Side-chain changes in a minibinder against Cas2

The target is the CRISPR-associated endoribonuclease Cas2 from Hyphomicrobiales.

Target sequence: MPLYVISYDLRKARSYEPLLKQLRDWGCARLLESMWLGELRGPAETIRELLKPLVDGDDGIAVLELAKGSDWAYVRVQKAGADWLAKHNP

Starting binder sequence: SPNYAKRMRAAANDAELLLAIIIEAIAYIEDHLERTTDPVRRRKIQASLDAMASLGRQAVSAGDDAALIRRLASDAATKHDEYHNELGGD

A model of the two together, with the target as the first chain:
Amino acid sequence: MPLYVISYDLRKARSYEPLLKQLRDWGCARLLESMWLGELRGPAETIRELLKPLVDGDDGIAVLELAKGSDWAYVRVQKAGADWLAKHNP
Amino acid sequence: SPNYAKRMRAAANDAELLLAIIIEAIAYIEDHLERTTDPVRRRKIQASLDAMASLGRQAVSAGDDAALIRRLASDAATKHDEYHNELGGD
Repeated sequence: MPLYVISYDLRKARSYEPLLKQLRDWGCARLLESMWLGELRGPAETIRELLKPLVDGDDGIAVLELAKGSDWAYVRVQKAGADWLAKHNP
Repeated sequence: SPNYAKRMRAAANDAELLLAIIIEAIAYIEDHLERTTDPVRRRKIQASLDAMASLGRQAVSAGDDAALIRRLASDAATKHDEYHNELGGD
């Protein structure tokens, strides 16, 4: 299955636990507070549409596919995300 | 199309196809919601949308679990039949 980056910009007026629970249930790894990594059945548009009901109308969500051979770099990230990237080295 | 449930059942052995049909059904339900102004009907249509999206989210991470995909296809078809029977016509 393809690799994805999922990032969001959530407003502070409501709970977003349904979104976080879904990302955890999918086995996604958190890299930054609002950025997760996952191996999911695509395409990216499908993932976005399925997550859209879990957020408010003024929230932002982006889903990007990591192409094979993608380059990446990070500093001071969450361990789960760093470990995920090491396992999925292109 | 009034054939979403039939198409979902026919896709029980093809997770990619099943997911594509679920996304089409979601778009159909979203269009119906957009055209509906009655608050009670809007809540019922929204509930159908949420249920279909939840089944789609399970299919995204199901991998090669054939029994799970068959169950999701049956459940999605049943949900769409229920939606159509309650909300789809007069």

Every structure and binding outcome here comes from computation, not from measurement.

Variant 1. G56→V adds a branched side chain to helix 3 of the starting binder, where the glycine only grazes target L50. As a result, predicted affinity is lost, and the start remains the running best. The model cannot place this variant reliably; there may be too little room for valine between the two proteins.

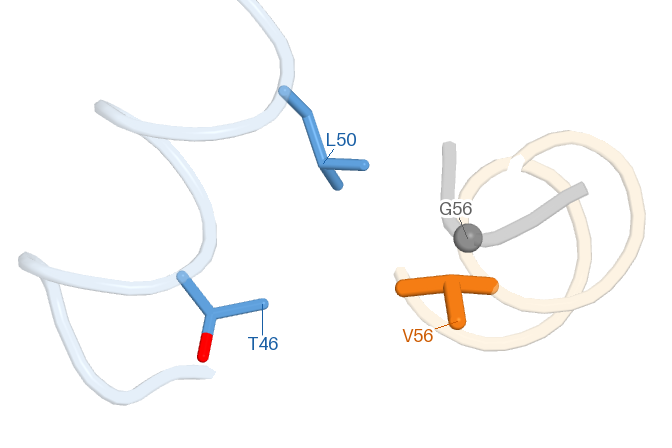
G56→V near target T46 and L50, with the old residue in gray, the new one in orange and target residues in blue. In every panel, a dashed line is a polar contact in that particular model; the description keeps to bonds found in a majority of the models.

Variant 2. A15→G removes a helix 2 methyl group that rests on target R41. Under this variant, the interaction is expected to be essentially unaffected, so alanine stays. Glycine hardly reaches R41, which suggests that the methyl contact contributes little.

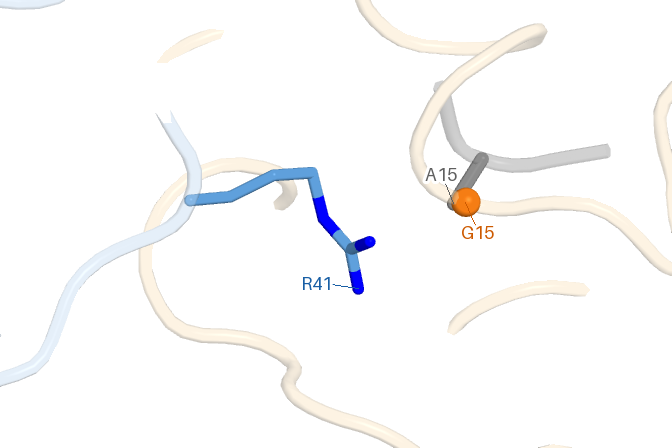
A15→G beside target R41.

Variant 3. E30→G removes a helix 2 carboxylate lying near another negative charge, target E49. With it in place, predicted binding is about the same as for the running best, and E30 is retained. Glycine makes no lasting contact. The repulsion may be minor, or its relief may be offset by glycine's poor helix propensity.

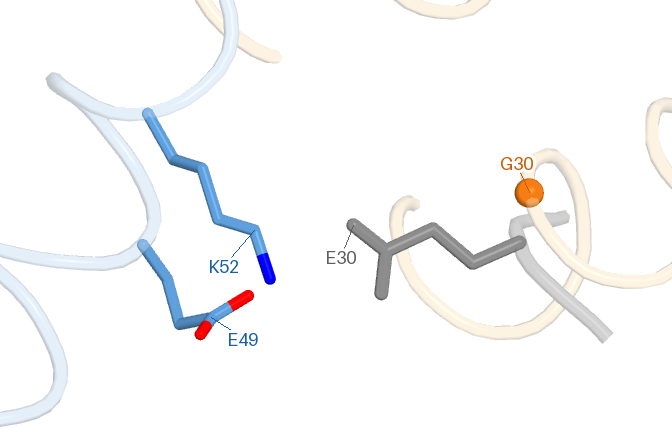
E30→G with target E49 and K52.

Variant 4. A15→Q/R57→L changes both the alanine against target R41 and a helix 3 arginine. That arginine lies against target Q22, W26, L50 and L54, with hydrogen bonds to Q22, to the L50 backbone and, through its own backbone, to W26. As a result of the pair, much predicted affinity is lost, and the variant is dropped. No dependable pose emerges, and this variant alone cannot show which mutation is responsible.

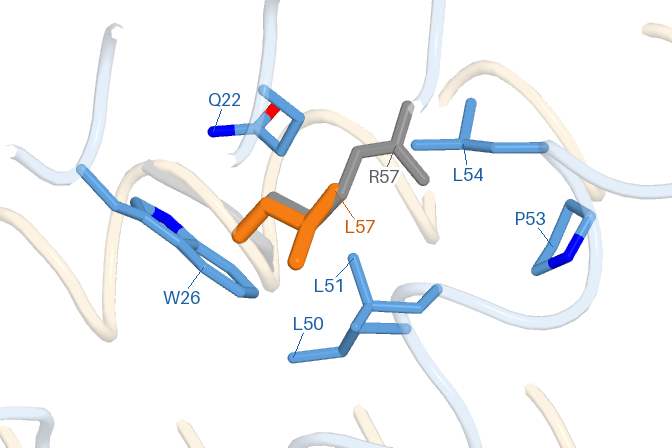
R57→L, laid onto the earlier design's pose, near target Q22, W26, L50 and L54.

Variant 5. I23→W enlarges a helix 2 residue that sits against target T46 and L50. Under this variant, the interaction is predicted to be strongly disfavoured, and the running best stands. The binder's placement becomes uncertain, probably because a rigid indole cannot fit where isoleucine does.

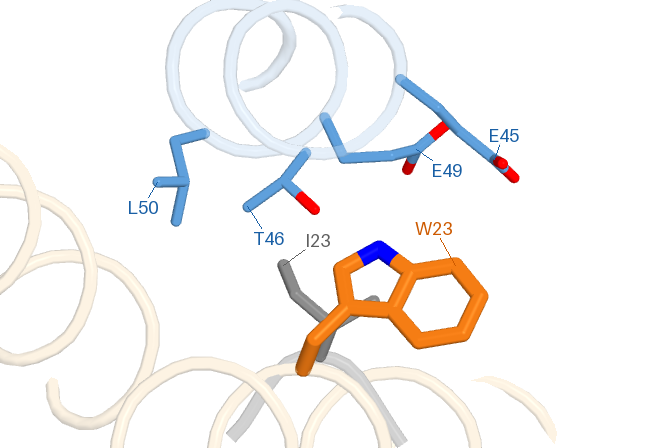
I23→W among target E45, T46, E49 and L50.

Variant 6. V60→E replaces a helix 3 valine that nestles against target W26 and L40 and shares a backbone-to-backbone hydrogen bond with R41. With glutamate in place, modelled binding is far weaker than for the running best, so valine stays. No reliable complex is found. Burying a charge against nonpolar side chains is the likely cost.

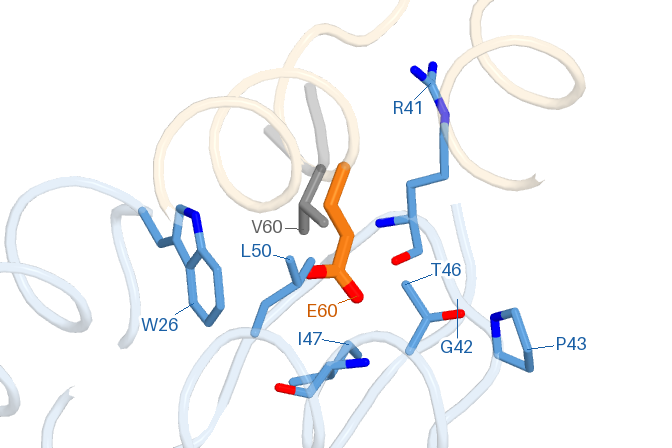
V60→E, laid onto the earlier design's pose, near target W26, R41, I47 and L50.

Variant 7. R57→L, now alone, replaces the arginine spanning target Q22, W26, L50 and L54. As a result, predicted affinity is gained, and this becomes the running best. Leucine keeps the packing with Q22, W26 and L50 and the backbone bond to W26, while giving up L54 and the other hydrogen bonds. This largely nonpolar patch seems to prefer a compact hydrophobic partner, which points to A15→Q as the trouble in variant 4.

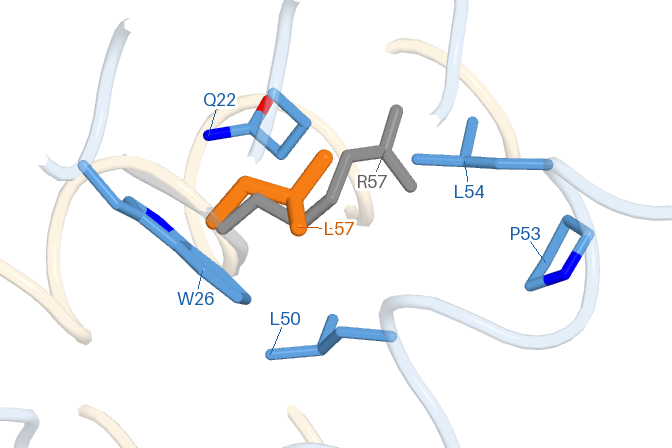
R57→L with target Q22, W26, L50 and L54.

Variant 8. E16→D shortens an acidic helix 2 residue that only brushes target R41. Under this variant, the interaction is predicted to be favoured, and the mutation is carried forward. Aspartate forms a salt bridge with R41, presumably because its shorter side chain holds the same charge in a better position.

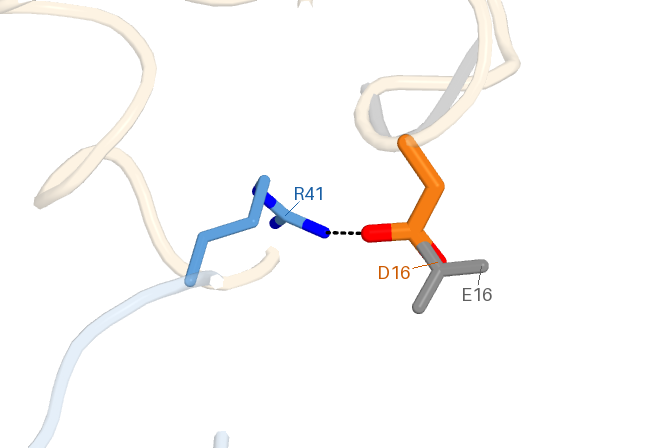
E16→D beside target R41.

Variant 9. A15→Q puts a longer, polar side chain where alanine meets target R41. With it in place, predicted binding is far weaker than for the running best, and it is discarded. The model finds no convincing pose. Since glycine is tolerated here, the likely limit is space.

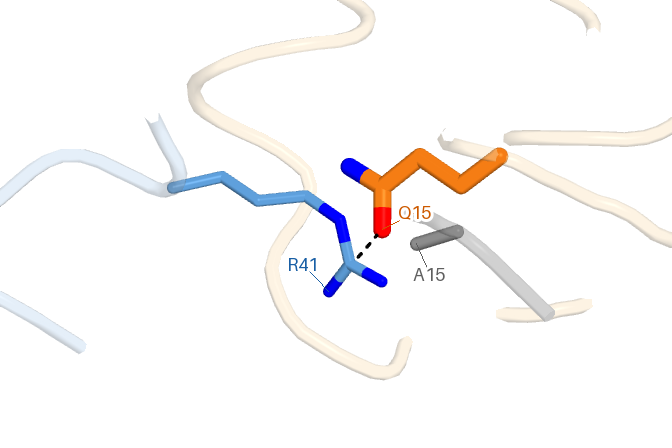
A15→Q beside target R41.

Variant 10. A53→R lengthens a helix 3 residue in marginal contact with target L50. As a result, computed affinity is gained, giving a new running best. The arginine lies against target P53, although binder A59 loses its backbone hydrogen bond to target R41. No salt bridge appears, so the benefit may come from reach more than from charge.

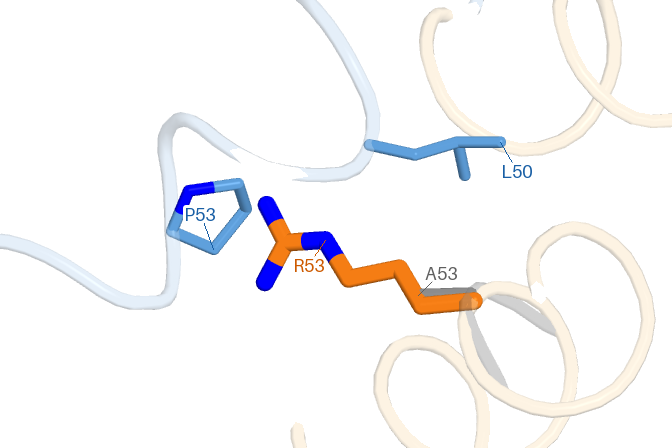
A53→R with target L50 and P53.

Variant 11. I23→M/S61→G changes the isoleucine against target T46 and L50, together with a helix 3 serine resting on target W26. Under this variant, the interaction is predicted to be strongly favoured, and both mutations are kept. Methionine retains T46 and L50, while glycine only skims W26 and L40. Flexible methionine may fit better, or glycine may let the helix settle closer, but their effects cannot be separated.

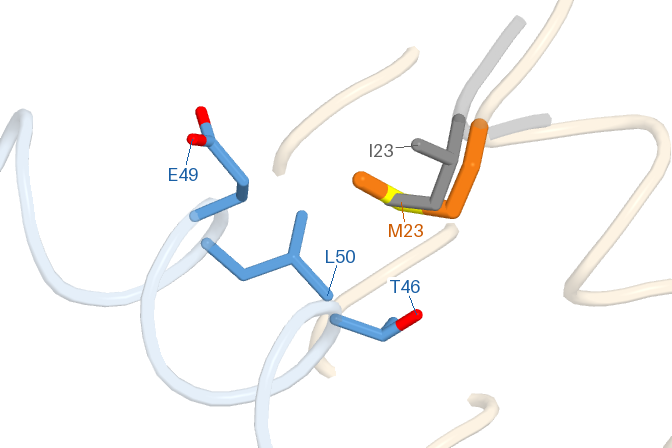
I23→M with target T46, E49 and L50.

Variant 12. A66→K adds a charge in helix 4, where alanine has no consistent contact with the target. With lysine in place, expected binding is about the same as for the running best, which is unchanged. Lysine finds no partner either, as fits a position outside the interface.

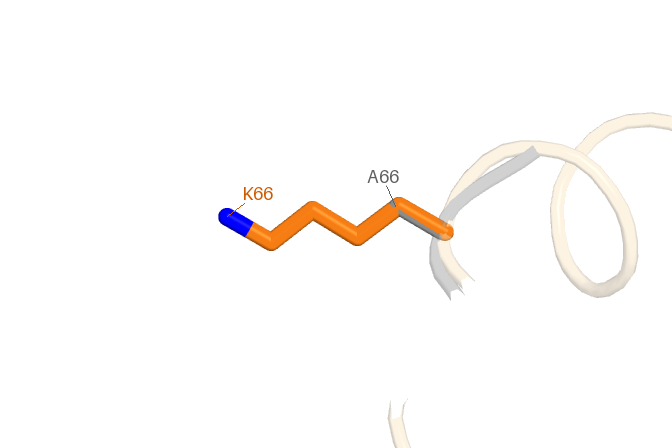
A66→K, with no target residue close enough to be drawn.

Variant 13. L19→I reshapes a helix 2 residue that leans on target R41 and T46. As a result, predicted affinity is neither gained nor lost, and leucine stays. Isoleucine keeps only R41, while binder V60 picks up target L50 and binder D64 forms a salt bridge with target R41. These changes may roughly cancel.

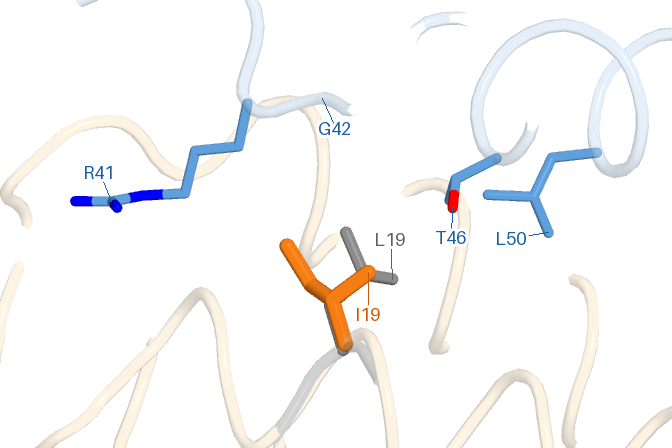
L19→I with target R41, G42, T46 and L50.

Variant 14. L19→S swaps the same leucine, against target R41 and T46, for a small polar residue. Under this variant, the modelled interaction is disfavoured, and the running best holds. Serine scarcely reaches T46. The extra contacts of binder V60 and D64 appear again, but apparently cannot replace the lost nonpolar bulk.

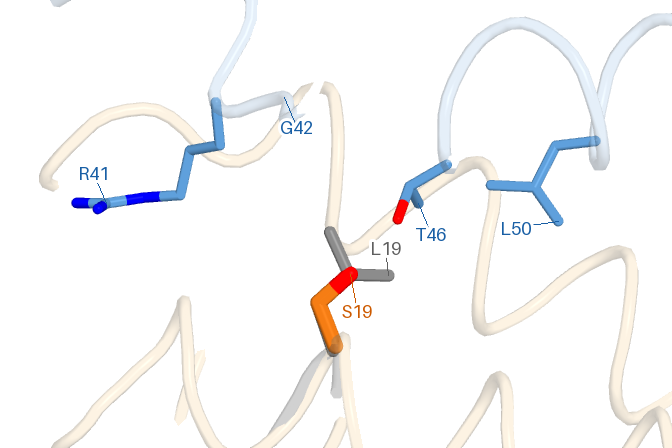
L19→S with target R41, G42, T46 and L50.

Variant 15. L57→Y puts an aromatic ring where leucine meets target Q22, W26 and L50. With tyrosine in place, predicted binding is weaker than for the running best, so leucine is kept. Tyrosine adds a hydrogen bond to the L50 backbone and retains the backbone bond to W26, but no longer packs against that tryptophan. The packing seems worth more than the added bond.

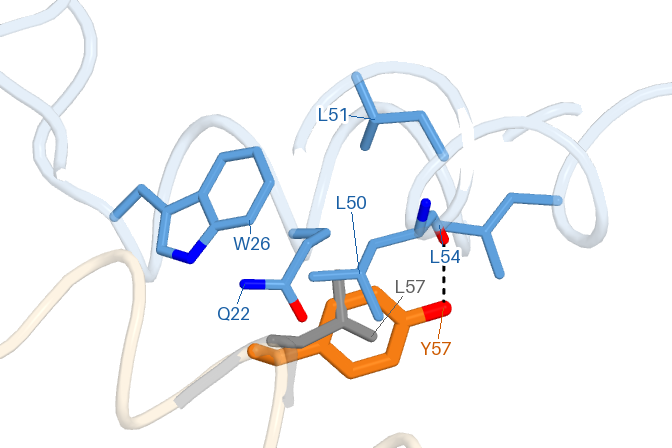
L57→Y with target Q22, W26, L50 and L54.

Variant 16. L19→R brings a positive charge to the leucine's site on target R41 and T46. As a result, a great deal of predicted affinity is lost, and the mutation is dropped. Arginine contacts target G42 and T46 and hydrogen-bonds to the G42 backbone, while binder V60 gains target L50. The added contacts do not explain the outcome; lost packing with R41 and repulsion from its charge plausibly do.

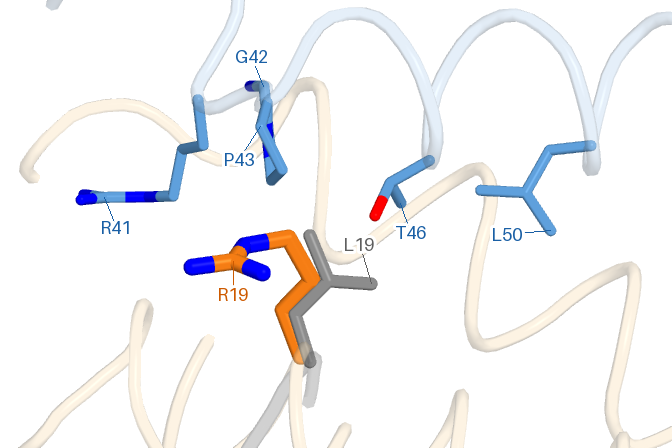
L19→R with target R41, G42, P43 and T46.

Variant 17. L57→R/G61→S restores two starting residues, replacing the leucine on target Q22, W26 and L50 and the glycine that skims W26 and L40. Under this variant, the interaction is predicted to be disfavoured, and neither is adopted. Arginine regains target L54 and the bond to the L50 backbone, serine rests on W26, and binder A59 recovers its bond to target R41. More contacts need not mean a better design: variant 7 suggests that the arginine carries a cost, while the serine's share is unknown.

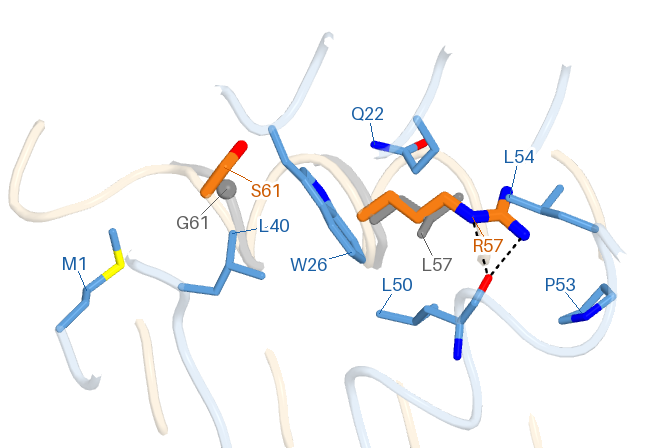
L57→R/G61→S with target Q22, W26, L40, L50 and L54.

Variant 18. E34→R reverses the charge of a helix 2 residue with no persistent target contact. With it in place, predicted binding is about the same as for the running best, and glutamate stays. Arginine also engages nothing steadily, so it is probably too distant to matter.

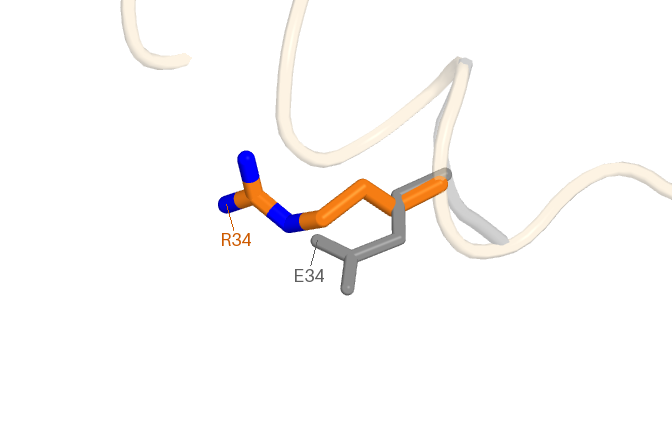
E34→R, with no target residue close enough to be drawn.

The best design overall is variant 11, which carries E16→D/I23→M/A53→R/R57→L/S61→G. It has a confidently modelled interface and is predicted to bind far better than the start.

Final binder sequence: SPNYAKRMRAAANDADLLLAIIMEAIAYIEDHLERTTDPVRRRKIQASLDAMRSLGLQAVGAGDDAALIRRLASDAATKHDEYHNELGGD

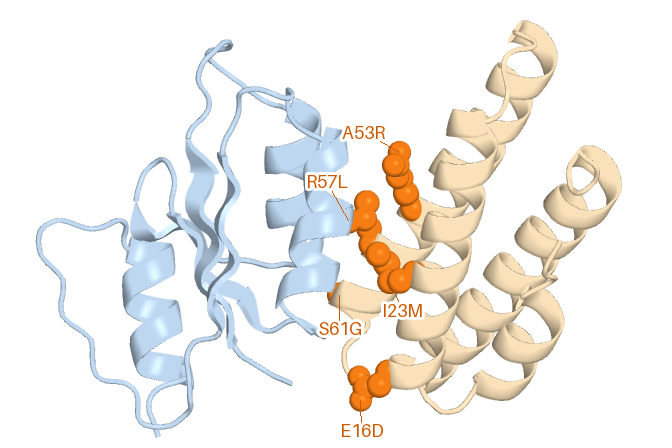
The whole final complex, with the target in pale blue, the binder in pale orange and side chains that differ from the start as orange spheres.

Against this target, the predictions favour well-fitted nonpolar side chains on binder helices 2 and 3, covering target W26, L40, T46 and L50. That means leucine over arginine or tyrosine at binder position 57, valine at 60, and leucine or isoleucine at 19. Methionine at 23 and glycine at 61 are favoured as a pair, and arginine at 53 extends the contact to target P53. The other focus is target R41, which takes a salt bridge from binder D16, packing from A15 and L19, and hydrogen bonds from the backbone of V60 and G63.

The predictions also favour keeping binder positions 15 and 56 small, and avoiding tryptophan at 23, glutamate at 60, and serine or arginine at 19. The charge changes tried at 30, 34 and 66 make little predicted difference.